# Shaping a nanobody against a high-potential iron-sulfur protein

An isoleucine, next to a proline in a surface loop, presents a branched, nonpolar side chain at this site on a high-potential iron-sulfur protein from Betaproteobacteria. The binder is a 123-residue nanobody. All structures and binding effects described here are computed rather than measured.

Target sequence: MQTSRRQFMIVAASLASSAALLSKESQAAEMLSESDPTAQTLGYKENATKVDKAKFPKYQAGEACDNCSLYQGKAGAANGPCPIYAGKLVAAKGWCNAYVKKA

Starting nanobody: QVQLVETGGGLVQAGGSLRLSCVASGGDSRIIQMGWFRQAPGKERDFVAGIILNVDVTYYQDSVKGRFTISRDNAKNTVYLQMNSLKPEDTAVYYCKALYLSRDGDDPVGEVWGRGTLVTVSS

Predicted starting complex, target first:
Amino acid sequence: MQTSRRQFMIVAASLASSAALLSKESQAAEMLSESDPTAQTLGYKENATKVDKAKFPKYQAGEACDNCSLYQGKAGAANGPCPIYAGKLVAAKGWCNAYVKKA
Amino acid sequence: QVQLVETGGGLVQAGGSLRLSCVASGGDSRIIQMGWFRQAPGKERDFVAGIILNVDVTYYQDSVKGRFTISRDNAKNTVYLQMNSLKPEDTAVYYCKALYLSRDGDDPVGEVWGRGTLVTVSS
């Protein structure tokens, strides 16, 4: 997939890419940038305590990706995939407006 | 099982409008996000527009901003794509996609696609 080679792996083509040259382990997941247009629309922050509560009044203290139903990261990991962002990695302590509390 | 059915595709002249509908049905799952993607012949499937249903937030690919509007009807589990000022480069099969939470709790997130509806924009 050509876009995955150029999307957010500009420098990764540098080093990790010696391993990734090989056909790239499927889904070498990229870290979601706070400047990503969708991330900005949803108010994503890598640190939930920096969420702009004036713009995103739904946010409540204690909410974070690692307690969100959509988060697919492993327990204890610093980050993990989120399907809202096409499997890009979100910070486990981050937050965005798509947050759904785990049951 | 969530199922998606798209309707509203067809042939339209450049500058015209179409409205696509995507009806979600099937069971007891909670749909979190719906969106539209399109695939022109020989190209990869591209994102067009999405909506996060629990907060009613919409977002768009830059090339369609101002021309396309995604919306929903909560009562009907339906998402619409209003496409205005259509151009020949908008010609594609348009697919609806949904992300949902199954009620099992063991399955984290489900994803389903519709079968697509063809939009052809003639010059």
């Amino acid at each position: 997939m050509q876009t995955s080679r150029r999307q957010f792996m500009i420098v990764a083509a540098s080093l990790a890419s010696s391993a990734a040259l090989l056909s790239k382990e499927s889904q070498a997941a990229e870290m979601l940038s706070e400047s990503d247009p969708t991330a900005q629309t949803l108010g994503y922050k890598e640190n939930a305590t920096k969420v702009d509560k004036a713009k995103f009044p739904k946010y409540q203290a204690g909410e974070a990706c690692d307690n969100c139903s959509l988060y697919q990261g492993k327990a204890g990991a610093a980050n993990g995939p989120c399907p809202i962002y096409a499997g890009k990695l979100v910070a486990a302590k981050g937050w965005c407006n798509a947050y759904v509390k785990k049951a | 099982q969530v199922q998606l059915v798209e309707t509203g595709g067809g042939l339209v002249q450049a500058g015209g409008s179409l409205r696509l509908s995507c009806v979600a049905s099937g069971g007891d799952s909670r749909i979190i996000q719906m969106g539209w993607f399109r695939q022109a012949p020989g190209k990869e499937r591209d994102f067009v527009a999405g909506i996060i249903l629990n907060v009613d937030v919409t977002y768009y690919q830059d090339s369609v901003k101002g021309r396309f509007t995604i919306s929903r009807d909560n009562a009907k589990n339906t998402v619409y794509l209003q496409m205005n000022s259509l151009k020949p480069e908008d010609t594609a099969v348009y697919y609806c996609k949904a992300l949902y939470l199954s009620r099992d709790g063991d399955d984290p997130v489900g994803e389903v696609w519709g079968r697509g509806t063809l939009v052809t924009v003639s010059s």

Numbering is sequential along each chain, not by an antibody scheme. Initially, that isoleucine, target I84, meets binder Q33 (CDR1), I52 (CDR2) and L99 (CDR3), while target L70 meets binder I32, L101 and V109. Every swap is in the nanobody, and each trial is compared with the baseline, the best design so far.

## Trial 1

G105->S + D106->K + D107->R ranks better and becomes the baseline. These CDR3 positions make no lasting contact with the target before or after. The loop turns more positive, but contacts do not explain the gain.

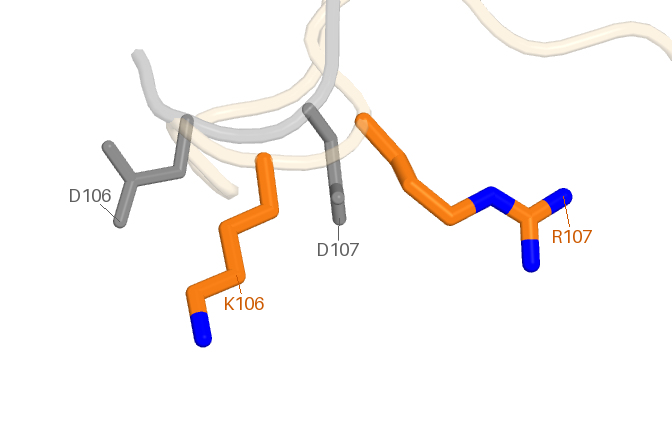
D107->R and D106->K, with old side chains gray and new ones orange; target residues, blue in close-ups, are too distant to appear. The close-ups each come from a single predicted structure, whose polar contacts are dashed; a bond that most other predictions lack is treated as absent in the text.

## Trial 2

Y59->W + L99->V leaves the ranking about level and is not kept. In CDR2, tryptophan retains tyrosine's packing on target T38, adds a hydrogen bond to it and reaches target T41. The shorter V99 keeps target P83 but loses I84, while binder E111 gains P83. Gains and losses may cancel.

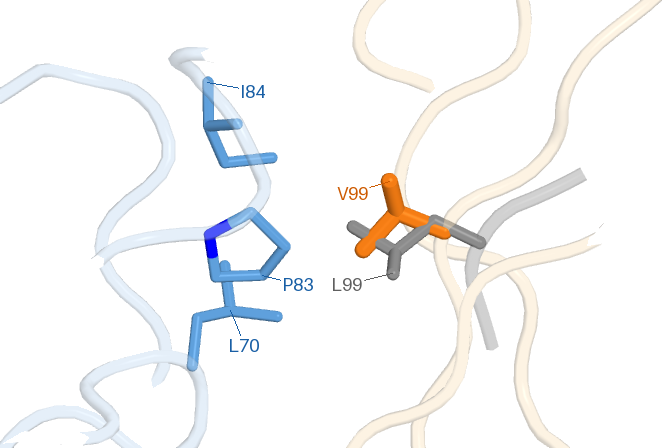
L99->V beside target L70, P83 and I84.

## Trial 3

S29->V + N54->F + V55->I + L99->V is expected to help, and all four are carried forward. In CDR2, N54 and V55 only graze the target, whereas F54 packs on target A98 and V100, and I55 on target K58 and N97. Larger nonpolar side chains plausibly fill this edge better, though no swap is isolated.

V29 makes no contact, and V99 again gives up target I84. Binder Q33 gains a hydrogen bond to that residue's backbone, while V109 and E111 pick up target Q72 and P83, respectively.

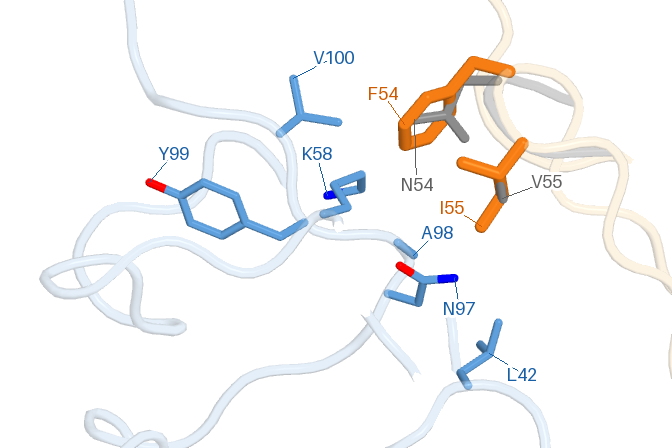
N54->F and V55->I near target K58, N97, A98 and V100, with the old binder laid onto the new pose.

## Trial 4

I52->V + F54->I + Y59->G + V109->T ranks far worse, with no reliable pose. In the baseline, I52 spans target L42, I84 and A98, and Y59 covers target T38 and T41. Shrinking three CDR2 side chains while placing a hydroxyl beside target L70 probably removes too much nonpolar packing.

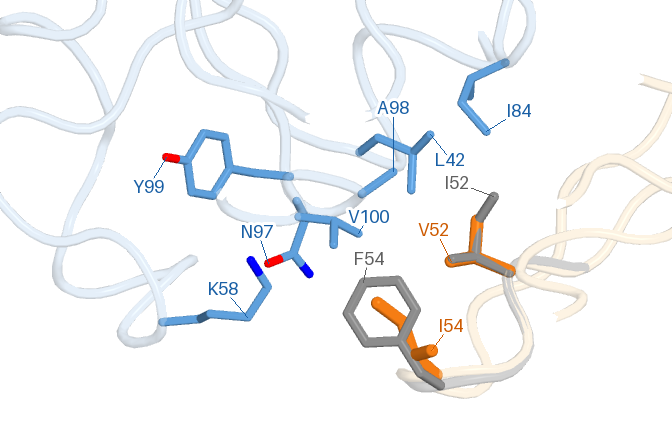
F54->I and I52->V, overlaid on the baseline pose near target L42, I84, A98 and V100.

## Trial 5

With T58->A + S102->T, the design ranks better, giving a new baseline. Binder position 58 only brushes target T41 in either form, and position 102 stays clear, so the contacts offer no explanation.

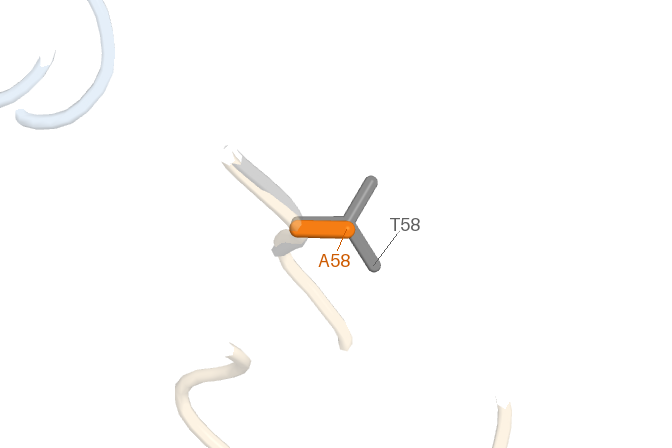
T58->A, with no target residue near enough to draw.

## Trial 6

I32->V + Q33->D is expected to hurt greatly, and the complex cannot be placed with confidence. Baseline I32 packs on target L70, while Q33 packs on target I84 and hydrogen-bonds to its backbone. Shortening both may weaken CDR1's hold in this background.

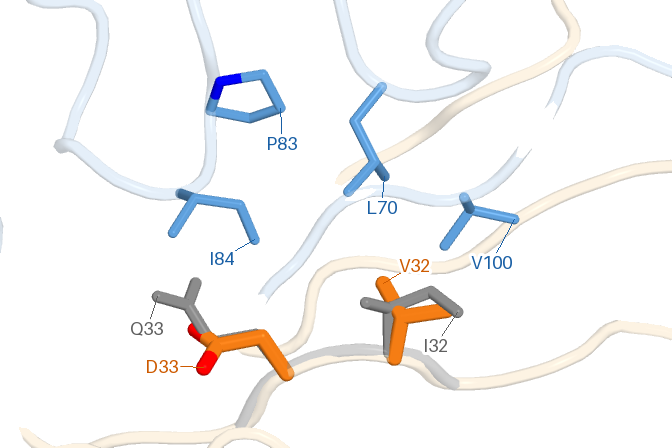
Q33->D and I32->V, overlaid on the baseline pose near target L70, P83 and I84.

## Trial 7

I32->L + V57->G + Y59->T + V109->L ranks far below the baseline and yields no trustworthy pose. V57 and V109 make only light contacts beforehand. Replacing Y59's ring on the target helix or reshaping I32 against target L70 may cost more, but the effects cannot be separated.

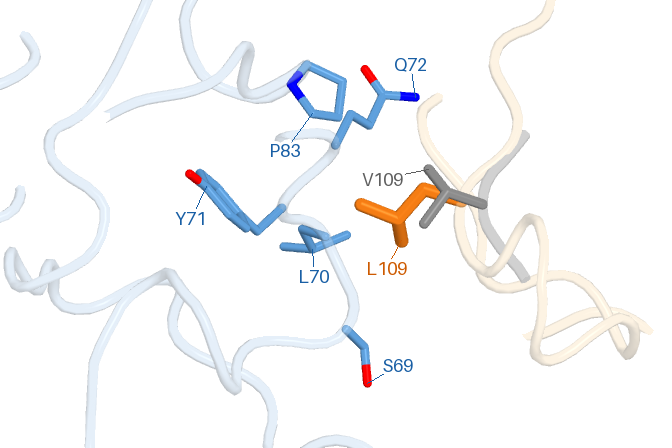
V109->L, overlaid on the baseline pose near target S69, L70, Q72 and P83.

## Trial 8

For Q33->E + I55->Y + A58->L + L101->P, the ranking is far worse and the pose uncertain. Glutamate cannot donate Q33's hydrogen bond, and tyrosine adds bulk near target K58 and N97. Proline restricts CDR3's backbone and replaces the leucine lying on target S69, L70 and V100. Any of these could contribute.

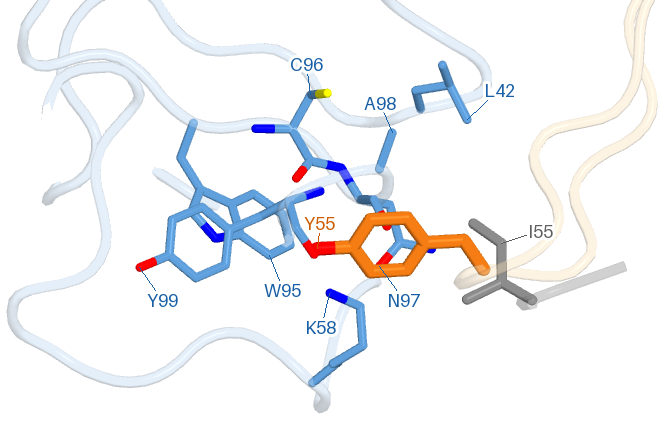
I55->Y, overlaid on the baseline pose near target K58, N97 and A98.

## Trial 9

I32->F + Q33->M + V99->K + L101->V is expected to hurt badly, and no dependable pose emerges. The set alters two partners of target L70, removes Q33's hydrogen-bonding group and puts a charge where valine meets target P83. These largely nonpolar surfaces may not accommodate so much change.

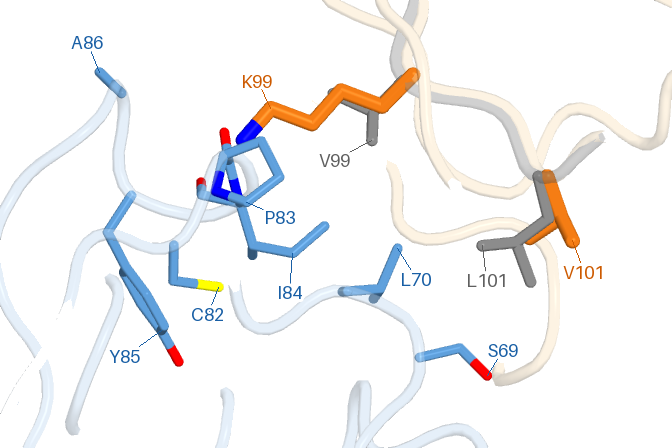
L101->V and V99->K, overlaid on the baseline pose near target S69, L70, P83 and I84.

## Trial 10

I32->V + Q33->D + P108->R + E111->V ranks better and is adopted as the baseline. V32 still packs on target L70, and D33 on target I84, without the hydrogen bond. R108 makes no steady contact, and V111 only skims target P83, where E111 packed. Binder D62 gains target P37, and binder R107 gains target A103.

The same CDR1 pair ranks far worse in trial 6, so the two CDR3 swaps together account for the reversal. Removing E111's negative charge may make D33 easier to accommodate, though that is an inference.

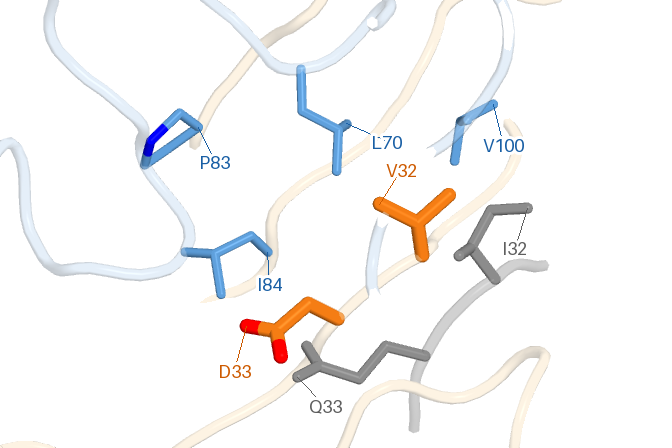
I32->V and Q33->D beside target L70, P83 and I84.

## Trial 11

I52->T + F54->H + Y59->I ranks much worse. The smaller, polar T52 loses target I84 and only grazes L42 and A98. H54 keeps its packing and adds a hydrogen bond to the target A98 backbone, and I59 still covers the helix. Binder I55 and D62, however, lose target K58 and P37. The new bond apparently cannot offset the lost packing.

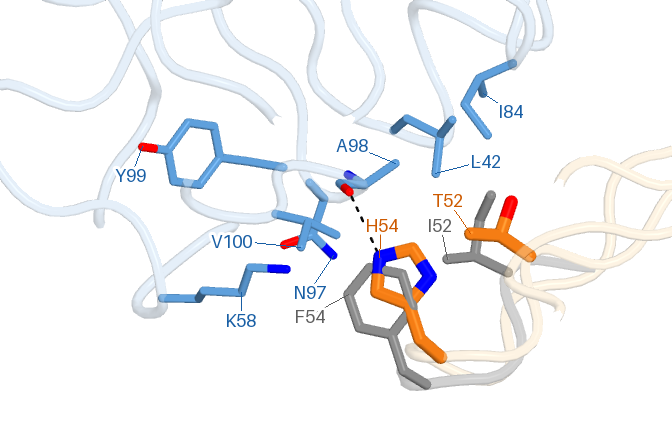
F54->H and I52->T near target L42, I84, A98 and V100.

## Trial 12

D33->H + Y59->R + K97->R + K106->V is expected to hurt severely, leaving the docking unresolved. In the baseline, CDR3's K97 hydrogen-bonds to the target P83 backbone, and arginine may not reproduce that geometry. A ring beside target I84 or a charge against target T38 and T41 could also interfere.

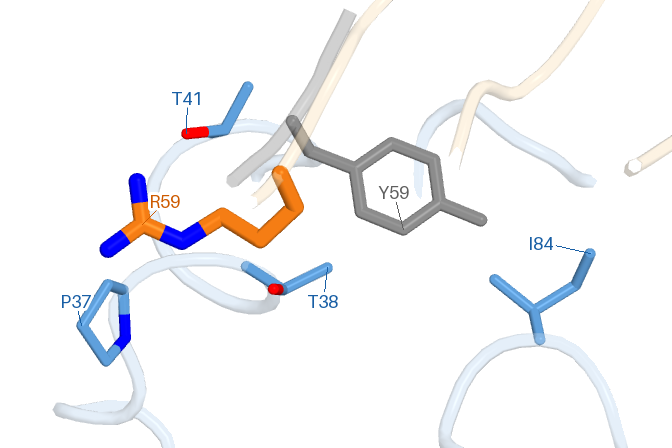
Y59->R near target P37, T38, T41 and I84.

## Trial 13

The ranking is essentially unchanged by D28->N + R30->E + F54->N + K106->P, so the baseline stays. None of the new side chains holds a contact. Position 54 leaves target A98 and V100, and binder I55 loses target K58, while binder V99 gains target I84. F54's packing therefore looks dispensable in this combination.

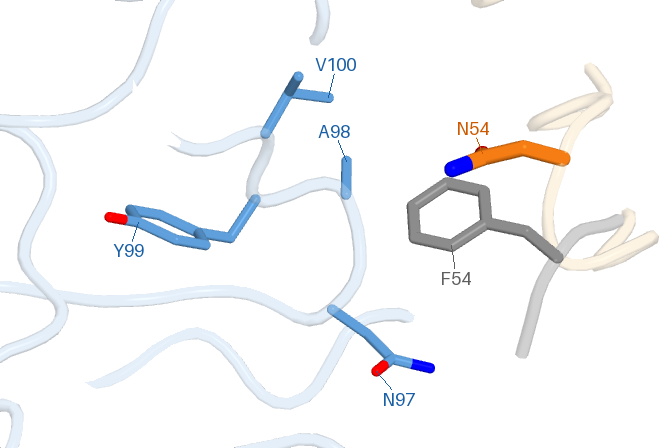
F54->N near target N97, A98, Y99 and V100.

## Trial 14

F54->L + Y59->M ranks far worse, and the pose shifts. L54 keeps only target V100, and M59 only target T38. Binder V32, I52 and I55 lose target L70, A98 and K58, respectively. Since trial 13 tolerates losing F54, suspicion falls on Y59, whose ring may steady the nanobody's orientation.

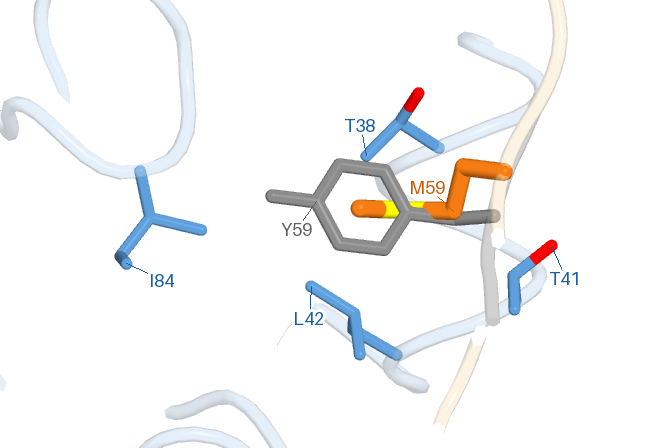
Y59->M near target T38, T41, L42 and I84.

## Trial 15

R30->Y + I55->L + V109->I + V111->L is expected to hurt substantially. L55 trades target K58 and N97 for A98, and I109 leaves target L70 for P83 and G87 while keeping Q72. Y30 and L111 make little or no contact. Binder K97's hydrogen bond disappears, as do I52's contact with target A98 and D62's with target P37. Even similar nonpolar side chains seem able to disturb the fit.

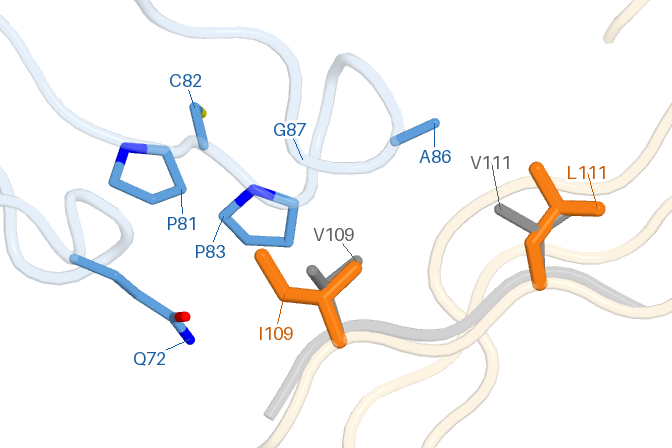
V109->I and V111->L near target Q72, P83, A86 and G87, with the old binder laid onto the new pose.

## Trial 16

R30->K + I52->L + A58->G + S105->I ranks much worse. L52 keeps target A98 but loses L42 and I84, and the other three positions lose faint contacts. Binder F54, D62 and V109 part from target A98, P37 and L70, respectively. Leucine matches isoleucine in size, so its different branching may be what matters.

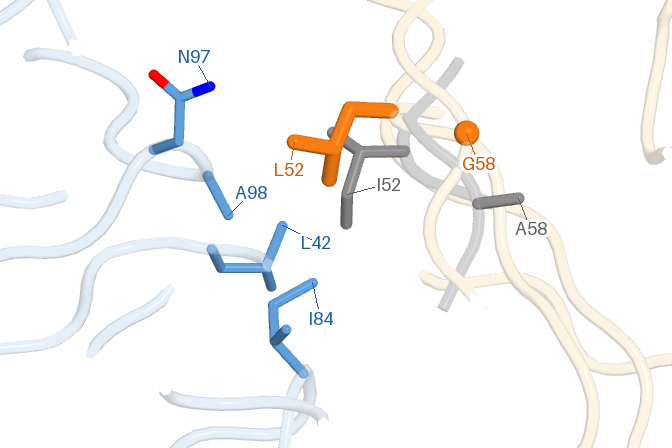
I52->L and A58->G near target L42, I84, N97 and A98.

## Trial 17

With V32->I + D33->N, the ranking falls sharply and no convincing pose remains. The original residues pack on target L70 and I84, respectively. Earlier baselines tolerate I32, so neutralizing D33, or the pairing itself, may be responsible.

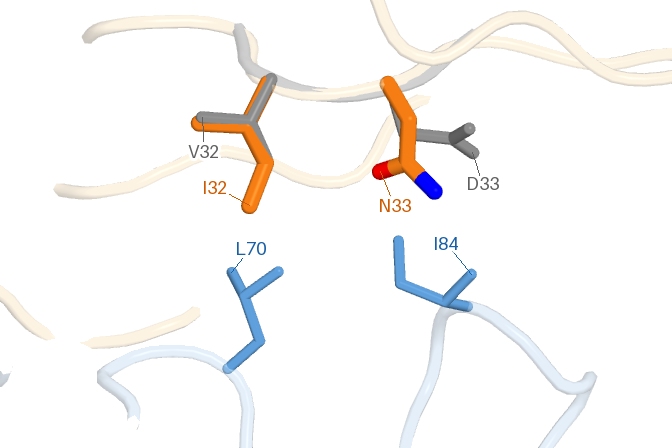
V32->I and D33->N, overlaid on the baseline pose near target L70 and I84.

## What the target wants

The best design comes from trial 10 and includes the swaps of trials 1, 3 and 5. It ranks far better than the start, with a confidently predicted interface.

Final nanobody: QVQLVETGGGLVQAGGSLRLSCVASGGDVRIVDMGWFRQAPGKERDFVAGIILFIDVAYYQDSVKGRFTISRDNAKNTVYLQMNSLKPEDTAVYYCKAVYLTRDSKRRVGVVWGRGTLVTVSS

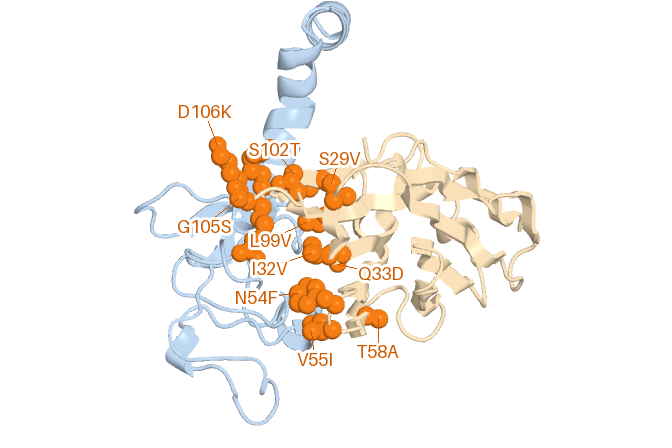
The final complex, with the target pale blue, the binder pale orange and side chains that differ from the start as orange spheres.

The predictions favor closely fitted, mostly nonpolar packing. Binder I52 bridges target L42, I84 and A98, and binder position 59 suits an aromatic ring on target T38 and T41. Every variant replacing I52 or removing that ring ranks far worse, although each carries other swaps.

Target L70 takes aliphatic side chains from binder V32, L101 and V109. Target P83 takes packing from binder V99 and a backbone hydrogen bond from binder K97. At the edge, binder I55 fits target K58 and N97, while F54 on target A98 and V100 appears more negotiable. Binder D33 suits target I84 in the company of R108 and V111.

The predictions argue against trading central packing for a hydrogen bond, assuming that similar nonpolar residues are interchangeable, or judging the CDR1 pair apart from CDR3.